# Reading a minibinder's interface with a MoaD/ThiS family protein

The target, a MoaD/ThiS family protein from Alteromonadaceae: MATVKFFASVREQLHTSEVAVSIHEMTGETSATVTELVTGMIKDDEKWQLLSAEHLLVAVNQTMSSRDTVIKDSDEIAFFPAVTGG

The starting design, a 94-residue minibinder: SPEEEKEIIKELKELSELLIKGEADEEDIERMTELLKKIKNMQIIVTISLMLGKVIKGMKVSKYIAKKILKVLESKGDPKLDDAKEMVKSYLNQ

Folding the sequences together gives this model.
């Protein structure tokens, strides 16, 4: 299972700090992109629509990452707000 | 001063872009930490702190710099920083 974590305002808006998602069960594959993960989550429950906002920062494991980053089960994916100025 | 803080935030944003691109080094992490100490904009502090907490293990940042990060976060005294503090503490305990 992949672990999806939410921080700061993302956690507050979702009222959830983390969820477990099976990449294999969701996609039938051993891996997916972050975009594909989010798309599958939204199909399961529309509350995840928030995660499609492109300005949110994404980290996979210990690395700042993009929506195109490939993930697998056992990975940790974190969403948190952008660095906004002014 | 508000003008001084604006310039610090501009530098922090530039450094954060390096971090997002995977182009930051440990000196950049230390500079970001020093700049965080000087600003009061909590929304920016929270996001930068989370970024730092997420990358220090993968970058194998020195324990010296990780302790500086924790000290700055503790000096803010704001519970919105608890997640970032826990990430840094976890790294220091390895």
């Amino acid at each position: 299972m992949a672990t999806v974590k939410f921080f700061a305002s993302v956690r507050e808006q979702l009222h959830t700090s983390e969820v477990a998602v099976s990449i294999h069960e969701m996609t039938g594959e051993t891996s997916a992109t972050v975009t594909e993960l989010v798309t599958g989550m939204i199909k399961d429950d529309e509350k995840w629509q928030l995660l499609s906002a492109e300005h949110l920062l994404v980290a996979v494991n210990q690395t700042m990452s993009s929506r195109d980053t490939v993930i697998k089960d056992s990975d940790e994916i974190a969403f948190f707000p952008a660095v906004t100025g002014g | 001063s508000p003008e001084e803080e604006k310039e610090i935030i501009k530098e922090l944003k530039e450094l954060s872009e390096l971090l997002i691109k995977g182009e930051a080094d440990e000196e950049d992490i230390e500079r970001m930490t020093e700049l965080l100490k000087k600003i009061k904009n909590m929304q920016i502090i929270v996001t930068i702190s989370l970024m730092l907490g997420k990358v220090i293990k993968g970058m194998k940042v020195s324990k010296y710099i990780a302790k500086k990060i924790l000290k700055v976060l503790e000096s803010k005294g704001d519970p919105k920083l608890d997640d970032a503090k826990e990430m840094v503490k976890s790294y220091l305990n390895q």

The site on the target spans the strand residues Phe7, Leu57, Ala59, Ala78 and Phe80, the helical Arg11, and loops holding Ala8, Asn61 to Met64 and Pro81 to Gly85. The binder meets it mainly with helix 3, supported by helices 1 and 5. All structures and binding effects here are computed, not measured, and may be mistaken.

## Helix 3 against the target's strands

If the binder had isoleucine in place of Thr47 and phenylalanine in place of Lys54, would binding suffer? No, it is predicted to improve, and this candidate becomes the working design. Ile47 gives up a hydrogen bond to the backbone of the target's Pro81 but packs against Pro81, Ala82 and Val83. Phe54 loses lysine's salt bridge to the target's Glu76, keeps Phe7 and Ala59, and adds Gln62, Ala78 and Phe80. Nonpolar side chains seem to suit these largely greasy surfaces, though neither mutation can be credited alone.

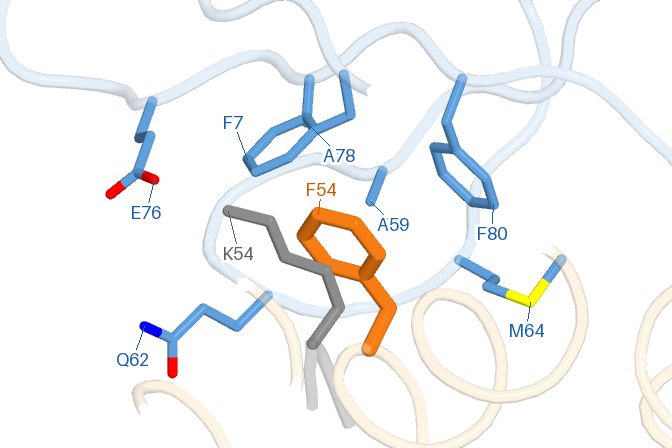
Phenylalanine in place of Lys54 near the target's Phe7, Ala59, Glu76 and Phe80, with the old side chain gray, the new one orange and target residues blue. Here and below, any dashes link polar atoms that lie close in one sampled model; the description keeps to bonds found in a majority of the models.

Is isoleucine in place of Val55 better, worse or a tie? Worse, by prediction. Both side chains lie against the target's Met64, so the added carbon finds no new partner and may simply crowd this spot.

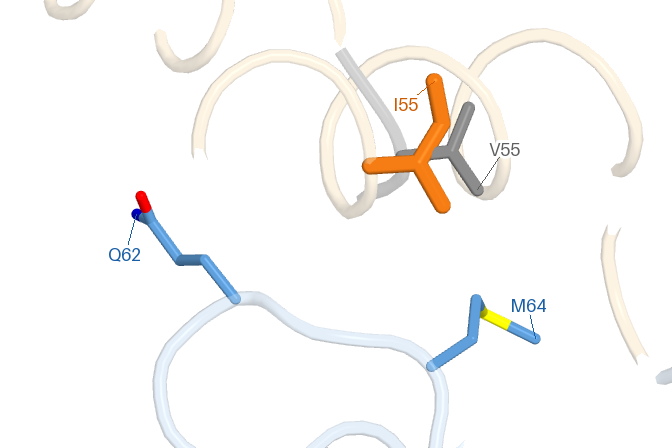
Isoleucine in place of Val55, beside the target's Gln62 and Met64.

What follows from asparagine in place of Ile9 together with glutamine in place of Phe54? Predicted binding becomes much weaker. The candidate cannot be placed on the target with confidence. Ile9, in helix 1, only grazes the target's Gly86, so the loss of Phe54's broad packing is the likelier cause, but the two mutations are not separated.

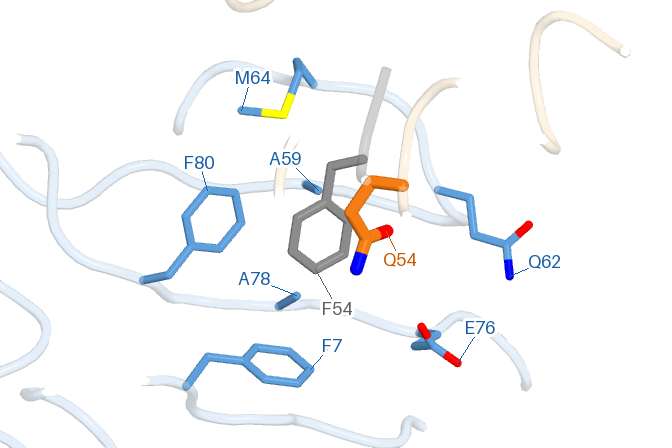
Glutamine in place of Phe54, with the target's Phe7, Ala59, Ala78 and Phe80.

Is tyrosine in place of Phe54 an upgrade or a downgrade? A large predicted downgrade. The ring keeps most of its partners and gains a hydrogen bond to the target's Glu76, but loses Phe80, while the binder's Lys13 leaves the target's Val83. Accommodating the hydroxyl may pull the ring out of its best seat.

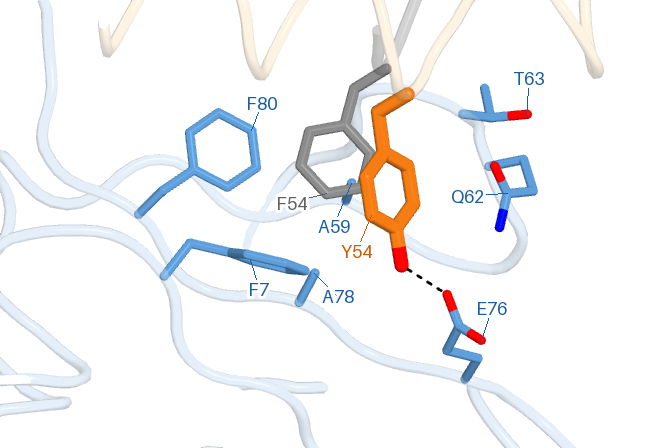
Tyrosine in place of Phe54, with the target's Phe7, Glu76 and Phe80.

## The rim of the site

Tighter or looser binding with methionine in place of Ile20? Looser, as modelled. This helix 1 position rests on the target's Leu57 either way. A flexible chain may cost more to hold still than a compact, branched one, with no new contact in return.

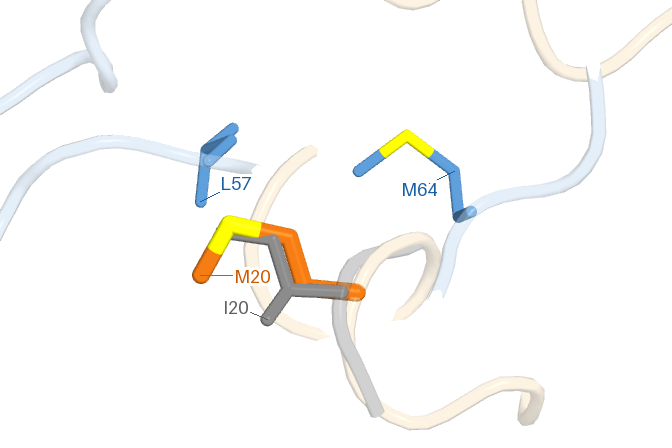
Methionine in place of Ile20, near the target's Leu57 and Met64.

Would histidine in place of Asn41 harm binding? Yes, it is expected to. Neither residue keeps a lasting hold on the target from this binder loop, so the contacts leave the result unexplained.

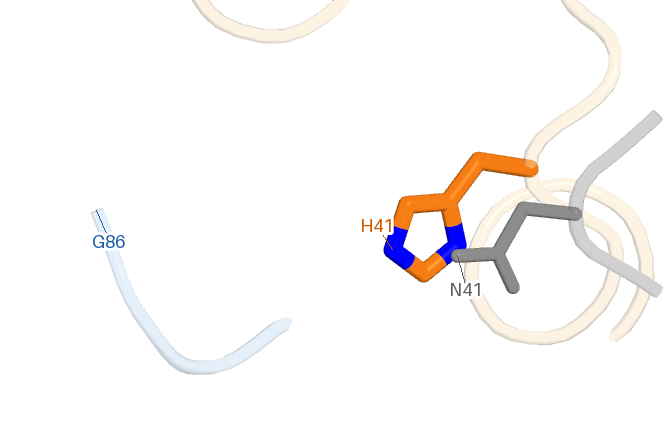
Histidine in place of Asn41, with the target's Gly86.

Does glycine in place of Lys57 come out better, worse or level? Far worse, in the prediction. Both residues merely brush the target's Gln62. Glycine tends to destabilize helices, so the damage may lie within the binder's helix 3.

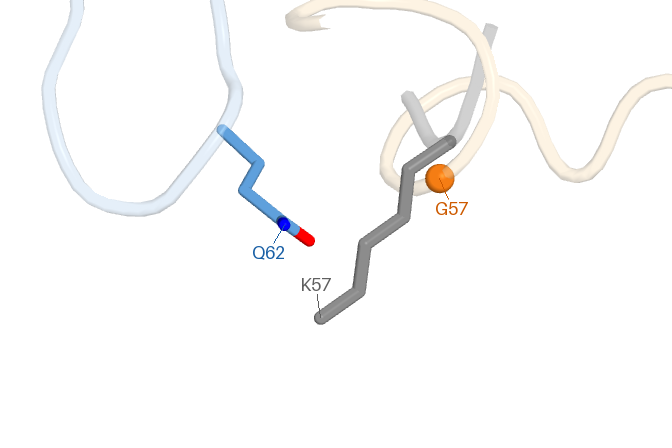
Glycine in place of Lys57, beside the target's Gln62.

What does tryptophan in place of Ile20 do to binding? It weakens predicted binding sharply. The large ring keeps the target's Leu57 and also reaches Met64, yet may be too bulky to sit comfortably there.

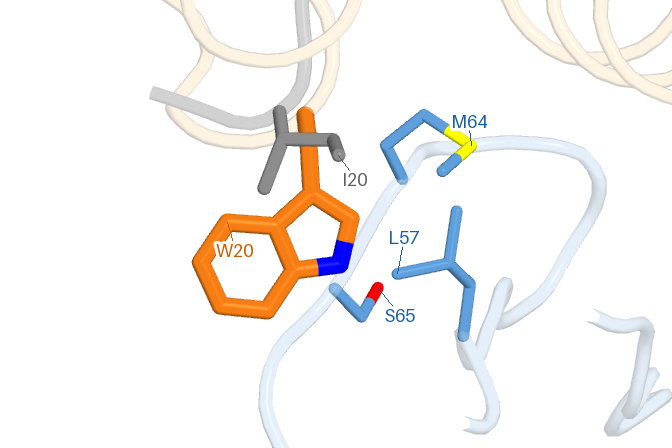
Tryptophan in place of Ile20, with the target's Leu57, Met64 and Ser65.

## Around the target's Phe7 and Ala8

Is asparagine in place of Phe54 a step up or down? A long step down, by prediction. Of the ring's packing partners on the target, only Ala59 remains. A backbone-to-backbone hydrogen bond forms with the target's Thr63, but apparently cannot make up for the lost nonpolar cover.

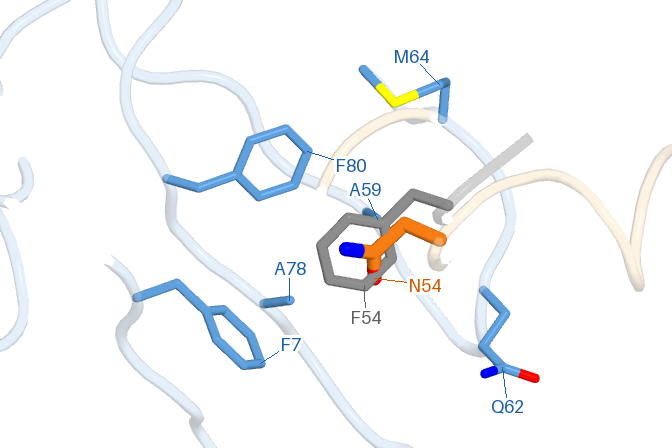
Asparagine in place of Phe54, with the target's Phe7, Ala59 and Phe80.

Does binding tighten or loosen with glutamine in place of Val46 and tyrosine in place of Phe54? It is computed to loosen greatly. Gln46, in helix 3, packs against the target's Ala8, which valine hardly reaches. Tyr54 again trades the target's Phe80 for a hydrogen bond to Glu76. Tyrosine alone already brings a large loss, and glutamine does not rescue it.

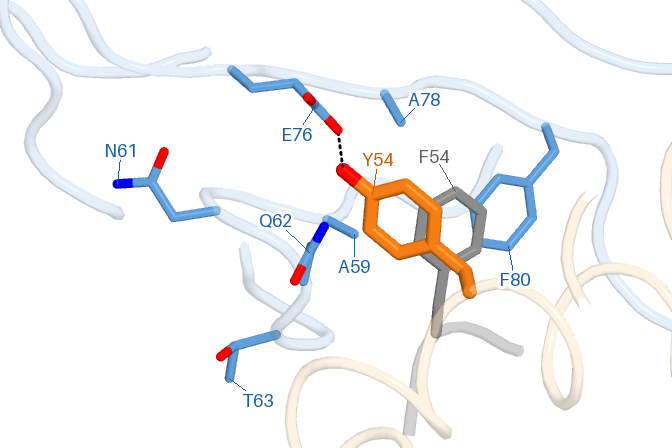
Tyrosine in place of Phe54, with the target's Ala59, Glu76, Ala78 and Phe80.

With leucine in place of both Asn41 and Val46, would binding suffer? Yes, severely, according to the prediction. No reliable arrangement of the complex emerges. The original residues have little contact with the target, so the binder's own shape may be affected, and either mutation could be responsible.

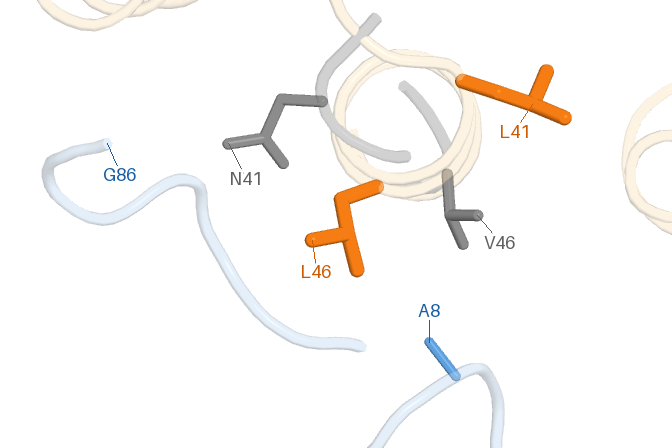
Leucine in place of Asn41 and Val46, laid onto the working design's pose, with the target's Ala8 and Gly86.

Is glutamate in place of Asp83 better, worse or even? Much worse, as computed. Both acids, on helix 5, pack against the target's Phe7 and form a salt bridge with Arg11. The contacts do not explain the drop, though the longer chain may fit this spacing less well.

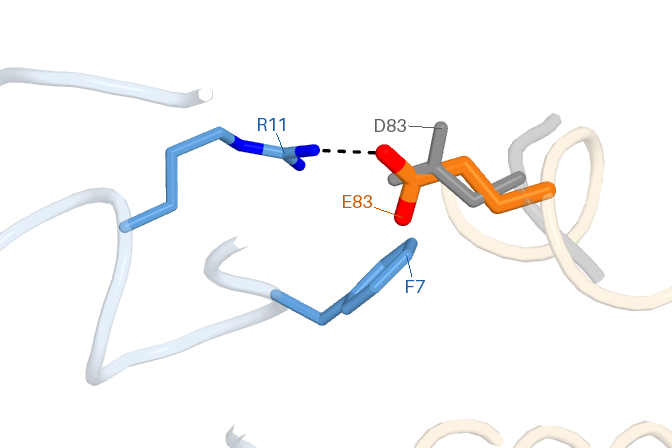
Glutamate in place of Asp83, with the target's Phe7 and Arg11.

## The target's Leu57, Met64 and Phe80

How does tyrosine in place of Ile20 affect binding? Predicted binding becomes weaker. Tyrosine keeps the target's Leu57, adds Met64 and hydrogen-bonds to the backbone of Ser65. As with methionine and tryptophan, longer reach does not pay, which suggests that isoleucine's compact shape matters.

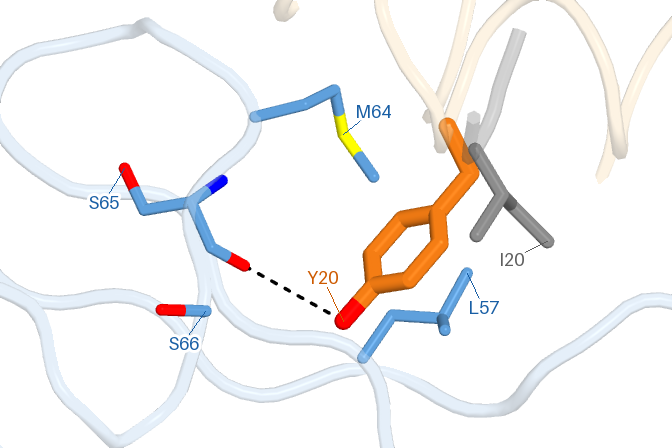
Tyrosine in place of Ile20, with the target's Leu57, Met64 and Ser65.

Is the candidate with tyrosine in place of Ser16 and isoleucine in place of Met51 an upgrade or a downgrade? A predicted downgrade. Where serine skims the target's Val83 from helix 1, Tyr16 packs against Leu57 and Val83 and hydrogen-bonds to the Val83 backbone. Ile51 adds the target's Met64 and Phe80 to methionine's contact with Leu57. These gains do not account for the result, and neither mutation can be singled out.

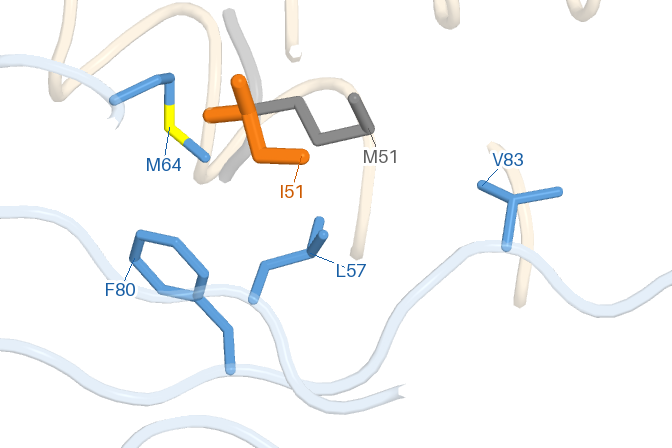
Isoleucine in place of Met51, with the target's Leu57, Met64, Phe80 and Val83.

Tighter or looser with leucine in place of Phe54? Far looser, as modelled. Leucine keeps only the target's Phe80. Being hydrophobic is apparently not enough, and the patch seems to need the breadth of a flat ring.

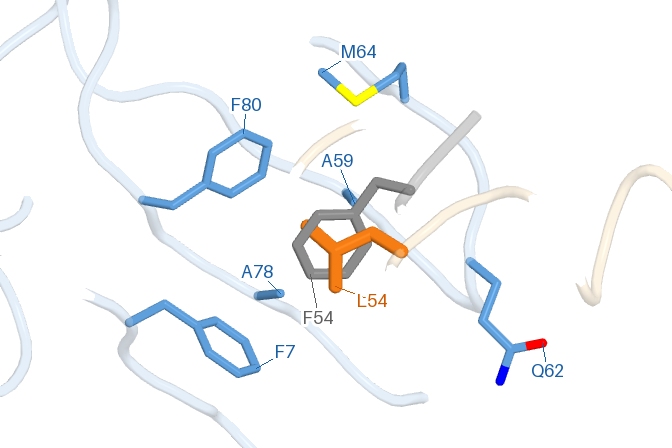
Leucine in place of Phe54, with the target's Phe7, Ala59, Ala78 and Phe80.

Would binding suffer with histidine in place of Met51? No, it is predicted to improve, and this candidate is the new working design. Methionine packs only against the target's Leu57, whereas histidine also meets Met64, Phe80 and Ala82 and hydrogen-bonds to the backbone of Pro81. Its small ring plausibly fills the space while satisfying a backbone group like the one Thr47 engages in the starting design.

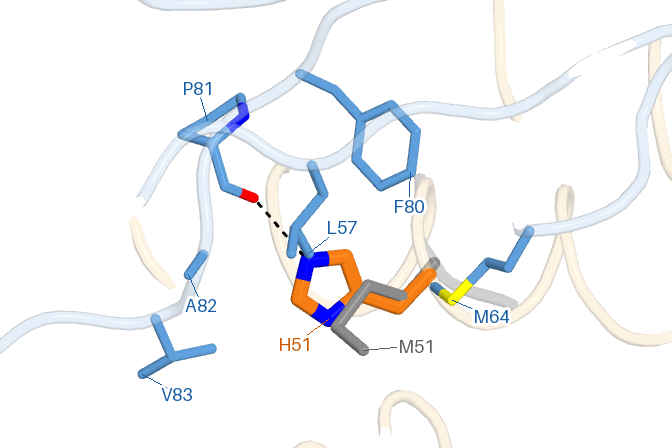
Histidine in place of Met51, with the target's Leu57, Met64, Phe80 and Pro81.

## The flanks of the central patch

Is serine in place of Lys57 with threonine in place of Asp83 better, worse or a tie? Far worse, by prediction. Ser57 loses lysine's faint contact with the target's Asn61 and Gln62. Thr83 stays on the target's Phe7 but, being uncharged, cannot form the salt bridge with Arg11. That loss is a plausible cause, although position 57 has also proved sensitive.

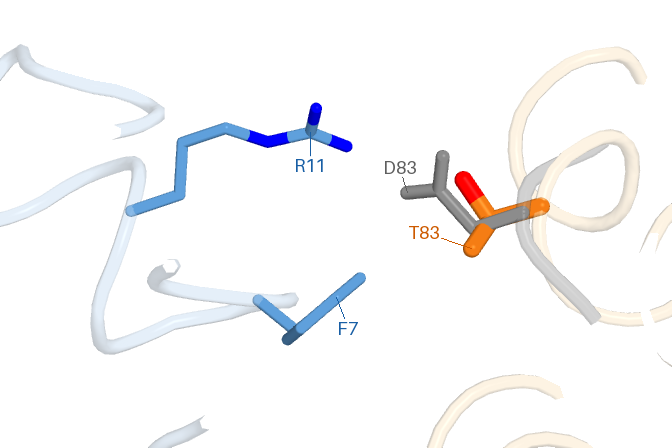
Threonine in place of Asp83, with the target's Phe7 and Arg11.

What is the consequence of methionine in place of Leu50? Predicted binding becomes much weaker. Both pack against the target's Phe7 from helix 3, so the contacts offer no explanation. Leucine's branched shape may fit that ring more snugly.

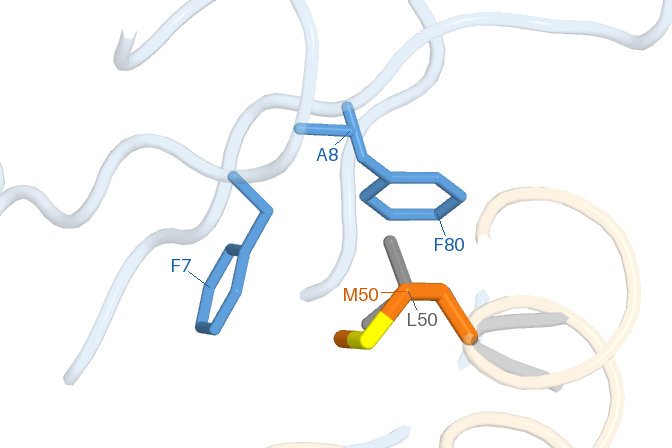
Methionine in place of Leu50, with the target's Phe7, Ala8 and Phe80.

Is serine in place of Val55 an upgrade or a downgrade? A predicted upgrade, so it joins the working design. Valine presses on the target's Met64, while serine only grazes it. Since the larger isoleucine does worse here, a smaller side chain may leave room for the surfaces to settle together.

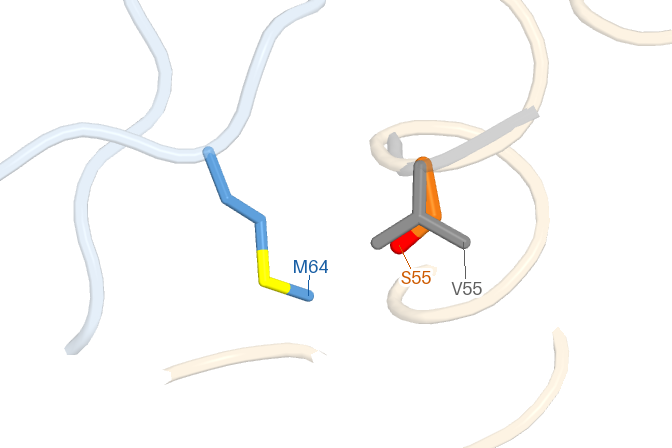
Serine in place of Val55, beside the target's Met64.

## What the target asks of a binder

The best design overall: SPEEEKEIIKELKELSELLIKGEADEEDIERMTELLKKIKNMQIIVIISLHLGFSIKGMKVSKYIAKKILKVLESKGDPKLDDAKEMVKSYLNQ

It carries Ile47, His51, Phe54 and Ser55, all in helix 3. It is predicted to bind far better than the starting design, with a confidently modelled interface.

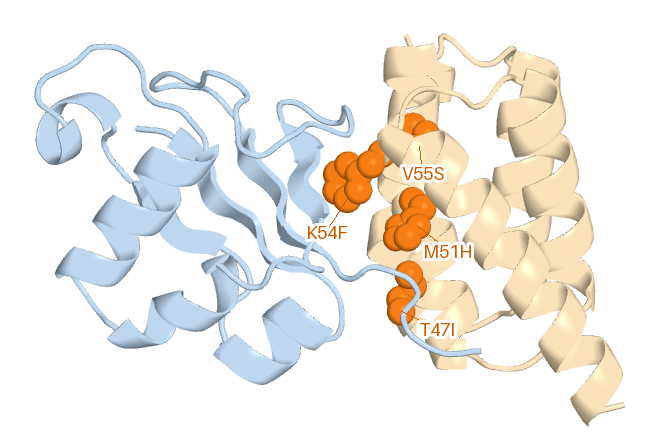
The final complex, with the target pale blue, the binder pale orange and side chains that differ from the start as orange spheres.

The predictions favor phenylalanine at binder position 54, covering the target's Phe7, Ala59, Gln62, Ala78 and Phe80. Beside it, they favor histidine at 51, which combines packing with a hydrogen bond to the target's Pro81 backbone, and a small residue at 55.

Branched nonpolar side chains surround this core. The binder's Ile20 rests on the target's Leu57 and Met64, Leu50 on Phe7, and Ile47 on Pro81 to Val83. The binder's Ile48 and Lys13 also meet that valine, and its Asp83 pairs with the target's Arg11.

The predictions argue against tyrosine or smaller residues at 54, longer or bulkier ones at 20, methionine at 50, isoleucine at 55 and glutamate at 83. They also favor leaving Asn41 and Lys57 alone, despite their scant contact with the target. Added contacts and hydrogen bonds often accompany weaker predicted binding here, so fit appears to matter more than reach.